# Designing a small binder for an acyl carrier protein

The acyl carrier protein of Pseudomonas fluorescens presents a mixed chemical problem: a largely helical site where greasy side chains lie among carboxylates. A partner has to cover the nonpolar surface without stranding those charges away from water.

Target sequence: MSGRGLMTRELIQKRVITVLGSHDKIPPEKLTLDSHFANDLGLNSLDVVEVMLAMEDEFGFEISDADAERLMCPSDIVQYIYDKEDIF

The starting design is a helical, 70-residue minibinder: MALLLRLVRELRKLSPERVRRLLQRREELEEFMREFFEREGGFSEEEMQRAIEELYDLAVRFLEREARRQ

Backbone model:
Amino acid sequence: MSGRGLMTRELIQKRVITVLGSHDKIPPEKLTLDSHFANDLGLNSLDVVEVMLAMEDEFGFEISDADAERLMCPSDIVQYIYDKEDIF
Amino acid sequence: MALLLRLVRELRKLSPERVRRLLQRREELEEFMREFFEREGGFSEEEMQRAIEELYDLAVRFLEREARRQ
């Protein structure tokens, strides 16, 4: 057991936003928890894949293919990670 | 997007030398992608060919970004 199973939603949010804020294709002034990767931030499919890989690297687990297709904004990622952390 | 994510995971593992070779030779990148889809399984021959056609340009764009990162 990793001993990290109760990360707060606020900590998850901070880490997600920090990772996204370092992405060179994401305009920092448009980055909010509800900004849509494609529609609001202008990311193409490859950019979104790169975002998913960055989240896997940050949090240390693999995002399933089906789940990755449902993660449209940072809050979707936060909820997904929170649910995964809660299970473990 | 799901298939692209899995392909990009494999492409990310490649050495800089191999990245350059695949970018120079379309047929070699297509063969890499075909071998990848065959290992993943669950694709008919037509599905693999369609997936290669749909994903080729994205794979090239990813590899070009990797080559610039050094």

All structures and binding outcomes here come from computation, and none from measurement. Each variant is compared with the baseline, the best design up to that point.

## p.Met1Trp, p.Leu4Gln, p.Leu5Arg and p.Arg6Asn

What happens when the binder's N-terminus and first helix take these mutations together? Predicted affinity decreases sharply. In the baseline, Met1, Leu4 and Leu5 surround target Val49, while Arg6 pairs with target Asp65. The variant has no reliable placement. Polar replacements for the leucines plausibly suit that greasy surface badly, but no single mutation can be blamed.

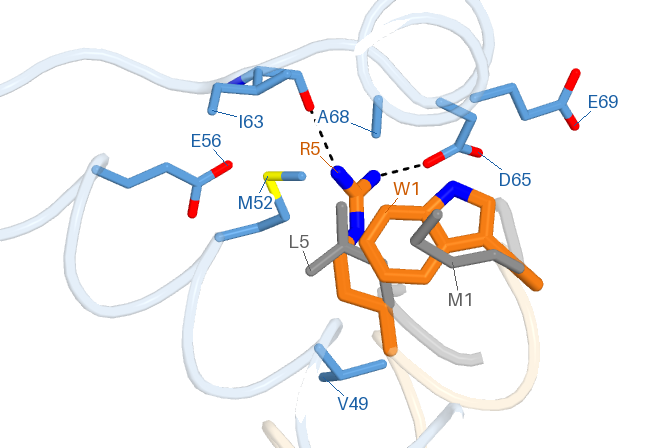
p.Met1Trp and p.Leu5Arg near target Val49, Met52 and Glu69, with old side chains gray, new ones orange and target residues blue. Each close-up shows one of several predicted models, with close polar atoms joined by dashes; the text goes by what most predictions agree on, which may be fewer bonds.

## p.Ser15Thr

Does an extra methyl group in a binder loop matter? Computed binding is essentially unchanged. Neither serine nor threonine keeps in contact with the target. Elsewhere, binder Leu4 and Leu58 settle against target Leu46, and Val8 against target Leu53, without evident benefit. Ser15 stays.

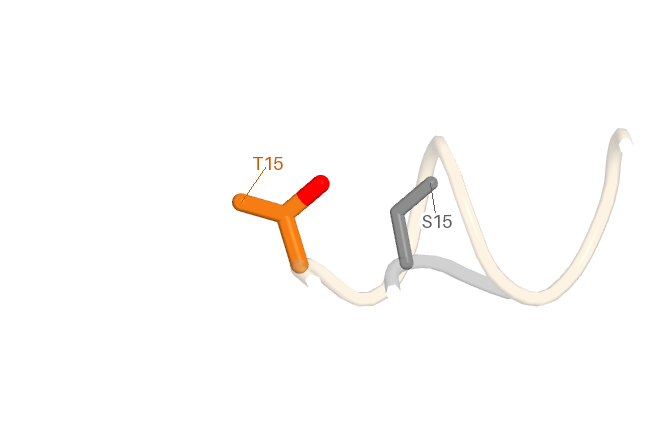
p.Ser15Thr, with no target residue near enough to draw.

## p.Met1Glu, p.Ala2Leu and p.Arg6Leu

How does an N-terminal acid fare alongside two new leucines? The variant is a poorer predicted binder, and its position on the target is uncertain. Baseline Met1 and Ala2 both touch target Glu69, so Glu1 may meet charge repulsion. Leucine also cannot reproduce Arg6's salt bridge to target Asp65.

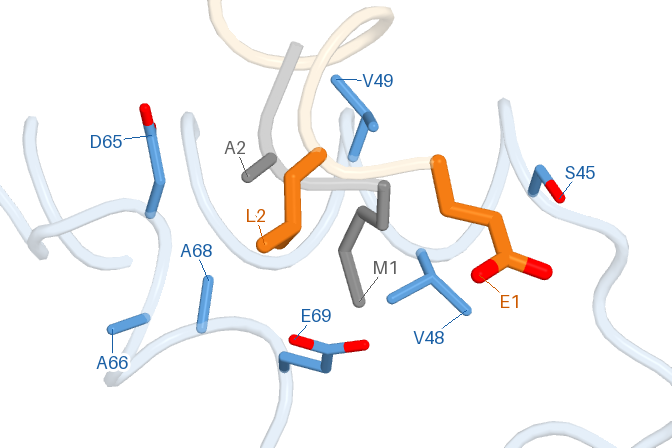
p.Met1Glu and p.Ala2Leu near target Val48, Asp65 and Glu69.

## p.Leu4Ile, p.Leu5Lys and p.Arg65Leu

What if helix 1 gains a charge while helix 4 loses one? This variant comes out far behind in the prediction, with no dependable docking arrangement. Lysine replaces a leucine lying against target Val49 and Leu53, while leucine replaces the arginine paired with target Asp47 and Glu50. Either mismatch could be costly, and isoleucine's effect cannot be separated out.

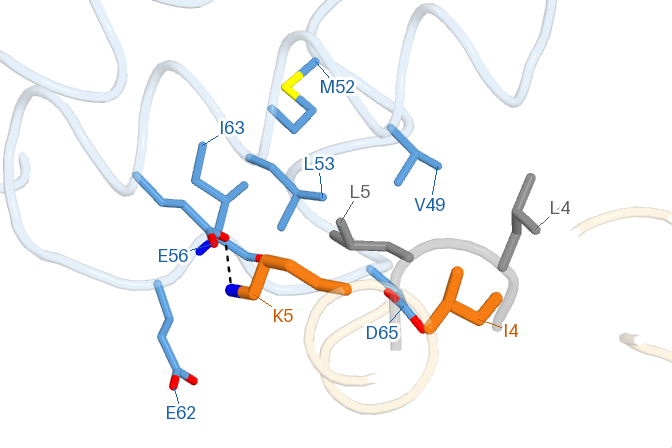
p.Leu5Lys and p.Leu4Ile near target Val49, Met52 and Leu53.

## p.Leu4Ala, p.Leu5Phe and p.Arg6Leu

Can this stretch of helix 1 be entirely nonpolar? Computed binding goes down, and the model cannot place the binder with confidence. Alanine offers less surface to target Ser45 and Val49, phenylalanine changes the shape facing Leu53, and leucine has no charge for Asp65. Hydrophobicity alone seems insufficient.

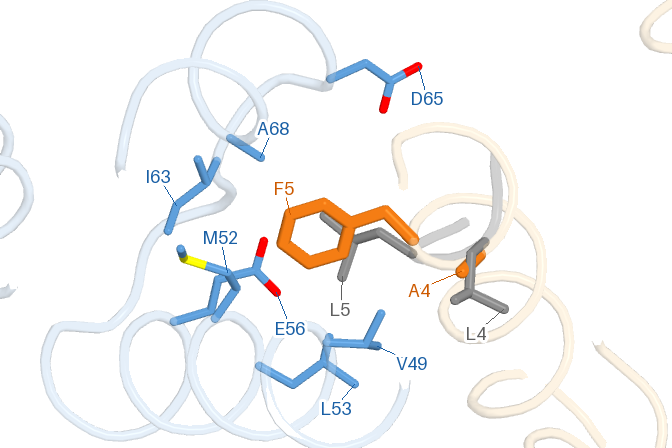
p.Leu5Phe and p.Leu4Ala near target Val49, Leu53 and Ile63.

## p.Ala2Val, p.Arg6His and p.Arg9Met

What follows when helix 1 trades two arginines and gains a valine? Predicted affinity falls steeply. Baseline Arg9 bridges to target Glu56, Glu62 and Asp65 and hydrogen-bonds to the Ile63 backbone, while Arg6 also engages Asp65. No trustworthy complex emerges. Methionine and mostly neutral histidine probably leave those acids unpartnered, though Val2 may contribute.

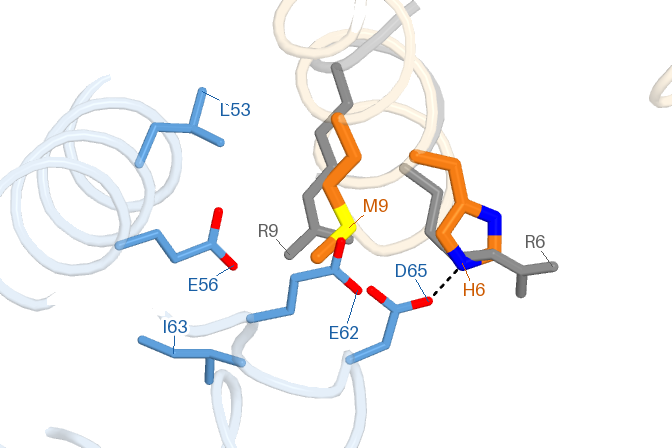
p.Arg9Met and p.Arg6His near target Glu56, Glu62 and Asp65.

## p.Met1Phe

Does an aromatic first residue make a difference? The prediction puts it about level with the baseline. Phenylalanine touches target Val48, Val49, Ala68 and Glu69, just as methionine does, so the ring appears to add nothing. Met1 is retained.

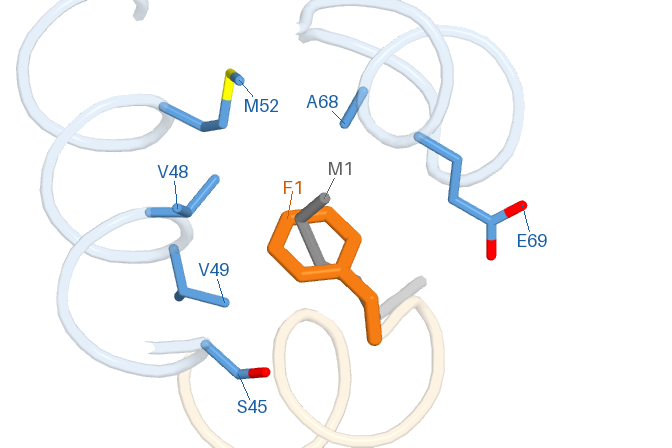
p.Met1Phe near target Val48, Val49, Ala68 and Glu69.

## p.Arg61Glu

What does a charge reversal in helix 4 do? The variant is a much better predicted binder and becomes the baseline. Arg61 only grazes target Leu46, whereas Glu61 rests against it. Binder Arg9 meanwhile loses its bridge to target Asp65.

These changes hardly explain so large a gain on an acidic target. One inference is that Glu61, a helical turn from binder Arg65, relieves local crowding of positive charge, to which target Lys25 also contributes.

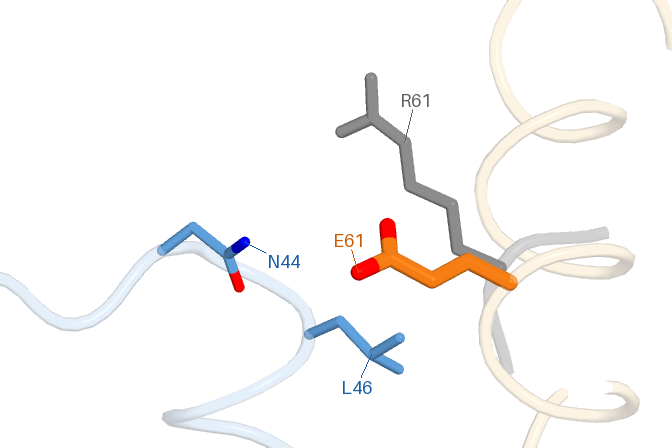
p.Arg61Glu near target Asn44 and Leu46.

## p.Met1Phe with Glu61 in place

How does phenylalanine fare on this baseline? Here predicted affinity decreases. Phe1 keeps methionine's contacts with target Val48, Val49 and Ala68 and adds Glu69. Binder Arg9 regains target Asp65, and Phe62 reaches target Glu50. The contacts do not explain the decline, but a mutation's effect evidently can depend on its background.

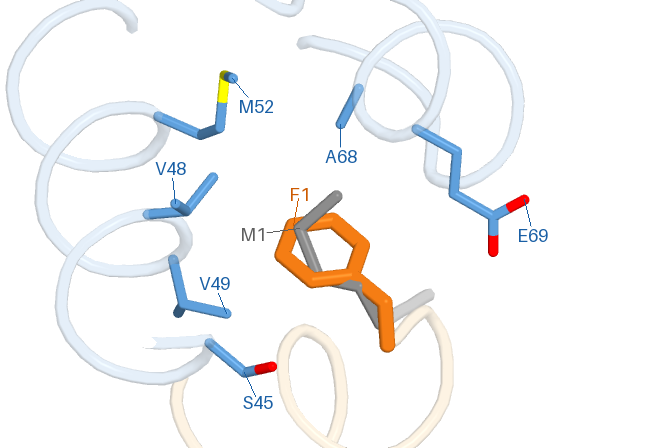
p.Met1Phe near target Val48, Met52, Ala68 and Glu69.

## p.Arg69Val

Can a small nonpolar residue serve near the end of helix 4? It comes out behind in the prediction. Baseline Arg69 forms a salt bridge with target Glu50, whereas valine makes no lasting target contact. The return of binder Arg9's bridge to target Asp65 apparently does not compensate.

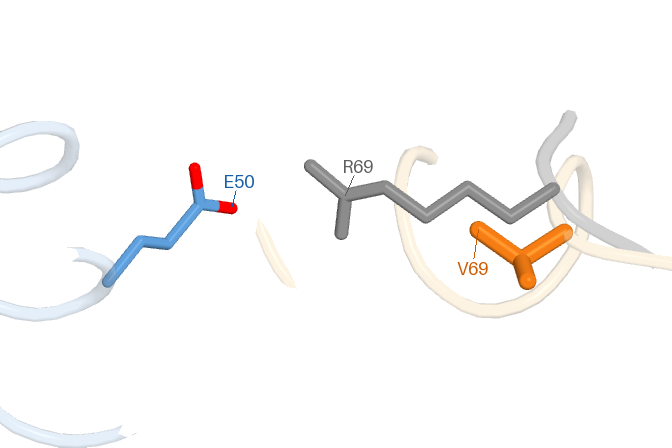
p.Arg69Val near target Glu50.

## p.Arg69Trp

What about a large aromatic residue there? Computed binding goes down. Tryptophan likewise gives up target Glu50 and finds no stable partner, while binder Arg9 again recovers target Asp65. Since both small and large replacements lose ground, the missing positive charge is the likely cause.

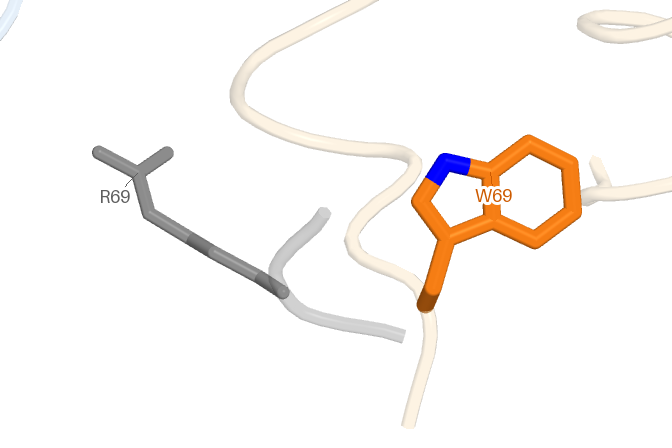
p.Arg69Trp, with the old binder overlaid on the new pose and no target residue near enough to draw.

## p.Arg65Val

What happens with valine one turn earlier in helix 4? Predicted affinity decreases greatly. Baseline Arg65 lies against target Leu46 and bridges to Asp47 and Glu50, despite sitting near the like-charged Lys25. Valine loses these contacts, and binder Arg69 lets go of Glu50 too. New bridges from binder Glu61 to Lys25 and Arg9 to Asp65 do not offset this, suggesting that Arg65 anchors the helix.

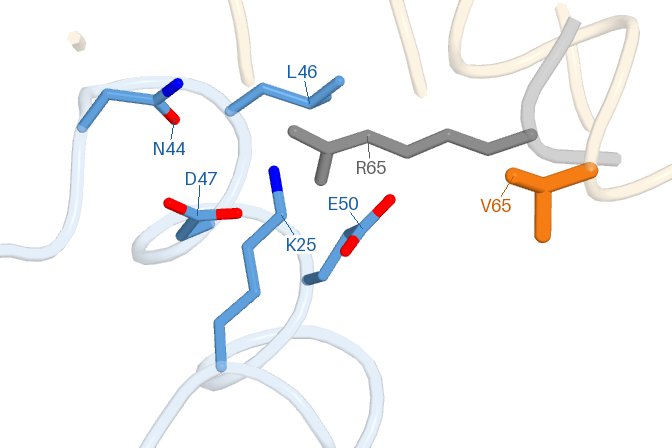
p.Arg65Val near target Lys25, Leu46, Asp47 and Glu50.

## p.Leu11Met, p.Leu22Gly and p.Leu58Ser

What comes of replacing leucines in helices 1, 2 and 4? The variant comes out ahead in the prediction, and all three mutations carry forward. Binder positions 11 and 22 stay off the target, and position 58 only brushes target Leu46 before and after. Binder Arg9 now leans on target Leu53. A subtle shift in the helices might be responsible, but no mutation can take individual credit.

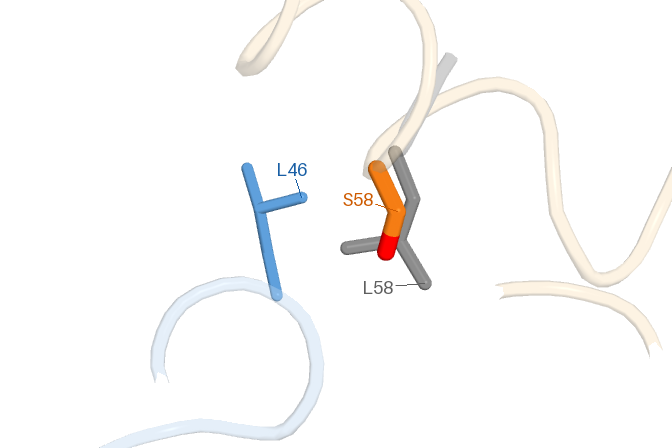
p.Leu58Ser near target Leu46.

## p.Leu4Arg, p.Leu5Met and p.Ser58Ala

Can helix 1 take arginine and methionine while helix 4 takes alanine? The result is a far poorer predicted binder, with no well-defined placement. Baseline Leu4 and Leu5 cover target Val49, whereas Ser58 merely skims target Leu46. Putting a charge against Val49 is a plausible culprit, although this variant does not isolate it.

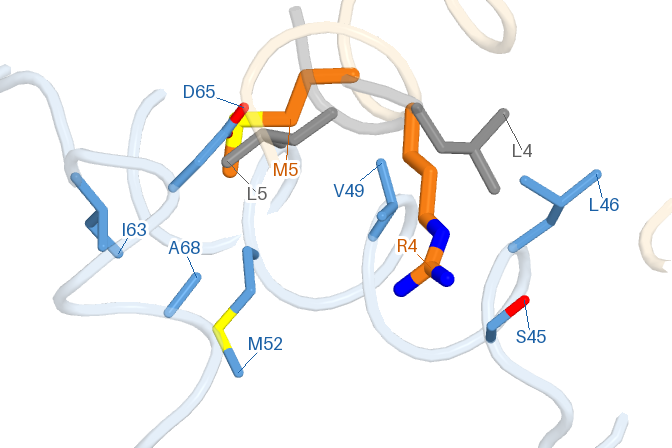
p.Leu5Met and p.Leu4Arg near target Ser45, Val49 and Met52.

## p.Met1Pro, p.Phe32Tyr, p.Glu64Arg and p.Glu66Lys

How does an N-terminal proline fare with mutations in helices 3 and 4? Predicted affinity increases, making this the baseline. Pro1 only grazes target Val49 and Glu69, giving up methionine's broader contact, and binder positions 32, 64 and 66 have no persistent target partners. Swapping acids for bases may strengthen long-range attraction to the acidic target, but the contacts themselves offer no explanation and the effects remain entangled.

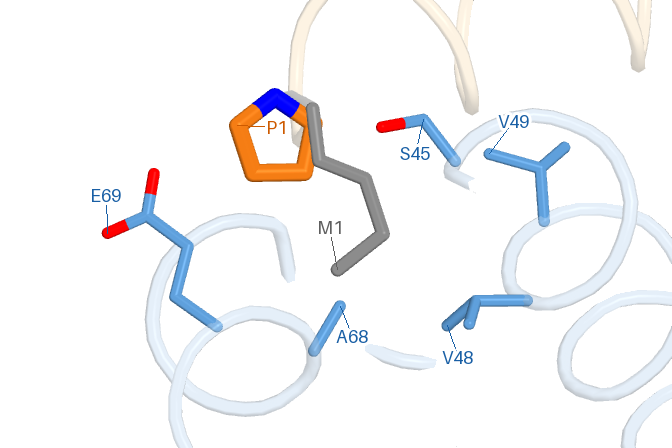
p.Met1Pro near target Val48, Val49 and Glu69.

## p.Arg9Ala

What if this helix 1 side chain shrinks to a methyl group? Computed binding goes down. Arg9 lies along target Leu53 and bridges to Glu56 and Glu62, while alanine retains only a faint touch on Leu53. Both reach and charge probably matter here.

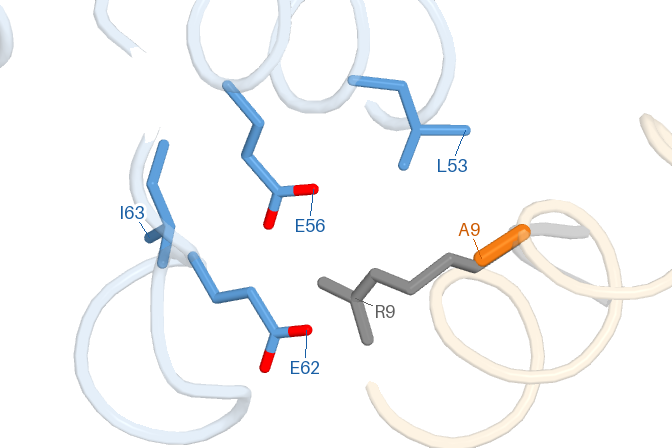
p.Arg9Ala near target Leu53, Glu56 and Glu62.

## p.Pro1Gln, p.Arg6His, p.Arg9Phe and p.Phe62Gln

How do rings in helix 1 combine with glutamines at the N-terminus and in helix 4? The variant falls far behind in the prediction, and its docking is unresolved. It removes the arginines serving target Glu56, Glu62 and Asp65, and makes the residue covering target Leu46 polar. Those losses probably outweigh anything at the lightly engaged first position.

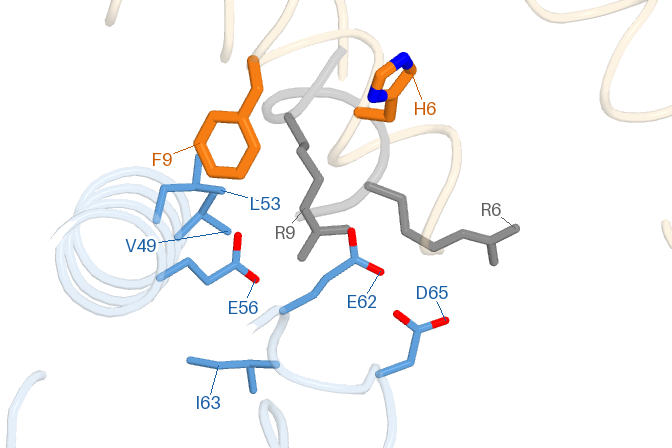
p.Arg9Phe and p.Arg6His near target Leu53, Glu56, Glu62 and Asp65, with the variant overlaid on the earlier design's pose.

## p.Arg9Lys, p.Ser58Glu and p.Phe62Met

What do two conservative swaps and an added acid do together? Predicted affinity decreases substantially. Yet Lys9 preserves the bridges to target Glu56 and Glu62, losing only its close packing with Glu62. Met62 still meets target Leu46, Glu58 still skims it, and binder Arg65 gains contact with target Glu50. The contacts leave the drop largely unexplained, though poorer fit or the extra negative charge could contribute.

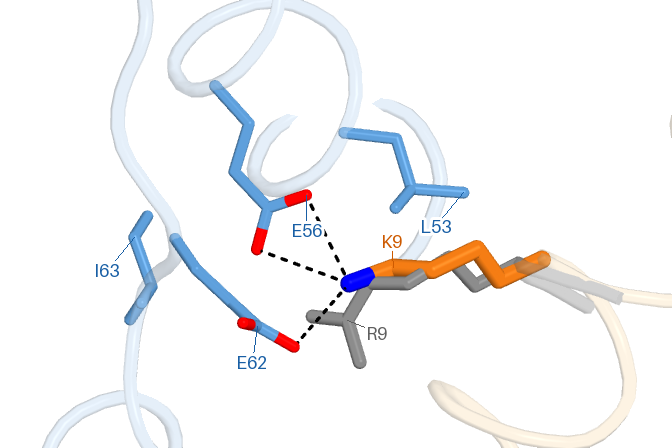
p.Arg9Lys near target Leu53, Glu56 and Glu62.

## What the target wants from a binder

The best design carries p.Met1Pro, p.Leu11Met, p.Leu22Gly, p.Phe32Tyr, p.Leu58Ser, p.Arg61Glu, p.Glu64Arg and p.Glu66Lys. It is a far better predicted binder than the starting design, with a confidently modelled interface.

Final sequence: PALLLRLVREMRKLSPERVRRGLQRREELEEYMREFFEREGGFSEEEMQRAIEELYDSAVEFLRRKARRQ

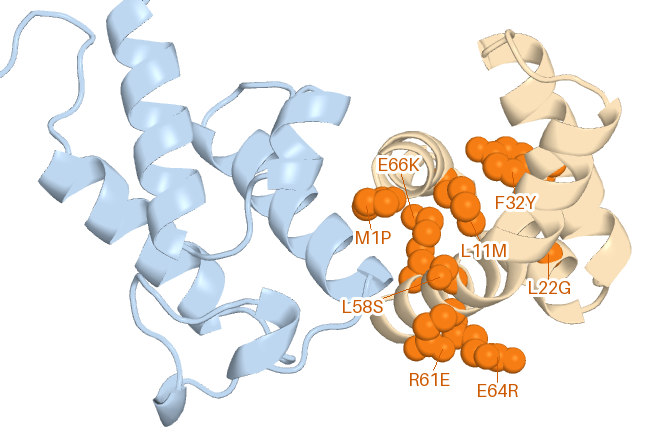
The final complex, with the target pale blue, the binder pale orange and side chains that differ from the start as orange spheres.

The predictions favor a nonpolar center flanked by positive charges. Binder Leu4, Leu5 and Val8 cover target Val49, the latter two also meeting Leu53, while binder Phe62 covers Leu46. Around them, binder Arg6 pairs with target Asp65, Arg9 with Glu56 and Glu62, Arg12 with Asp57, Arg65 with Asp47 and Glu50, and Arg69 with Glu50.

Single mutations support arginine at binder positions 9, 65 and 69, but glutamate at 61, so more positive charge is not favored everywhere. Support for positions 4, 5, 6 and 62 comes only from combined mutations, and positions 8 and 12 are untested. The predictions argue against stripping the charge from the bridging arginines and, less directly, against polar or charged residues in the nonpolar center. Extra bulk at position 1 brings no predicted benefit.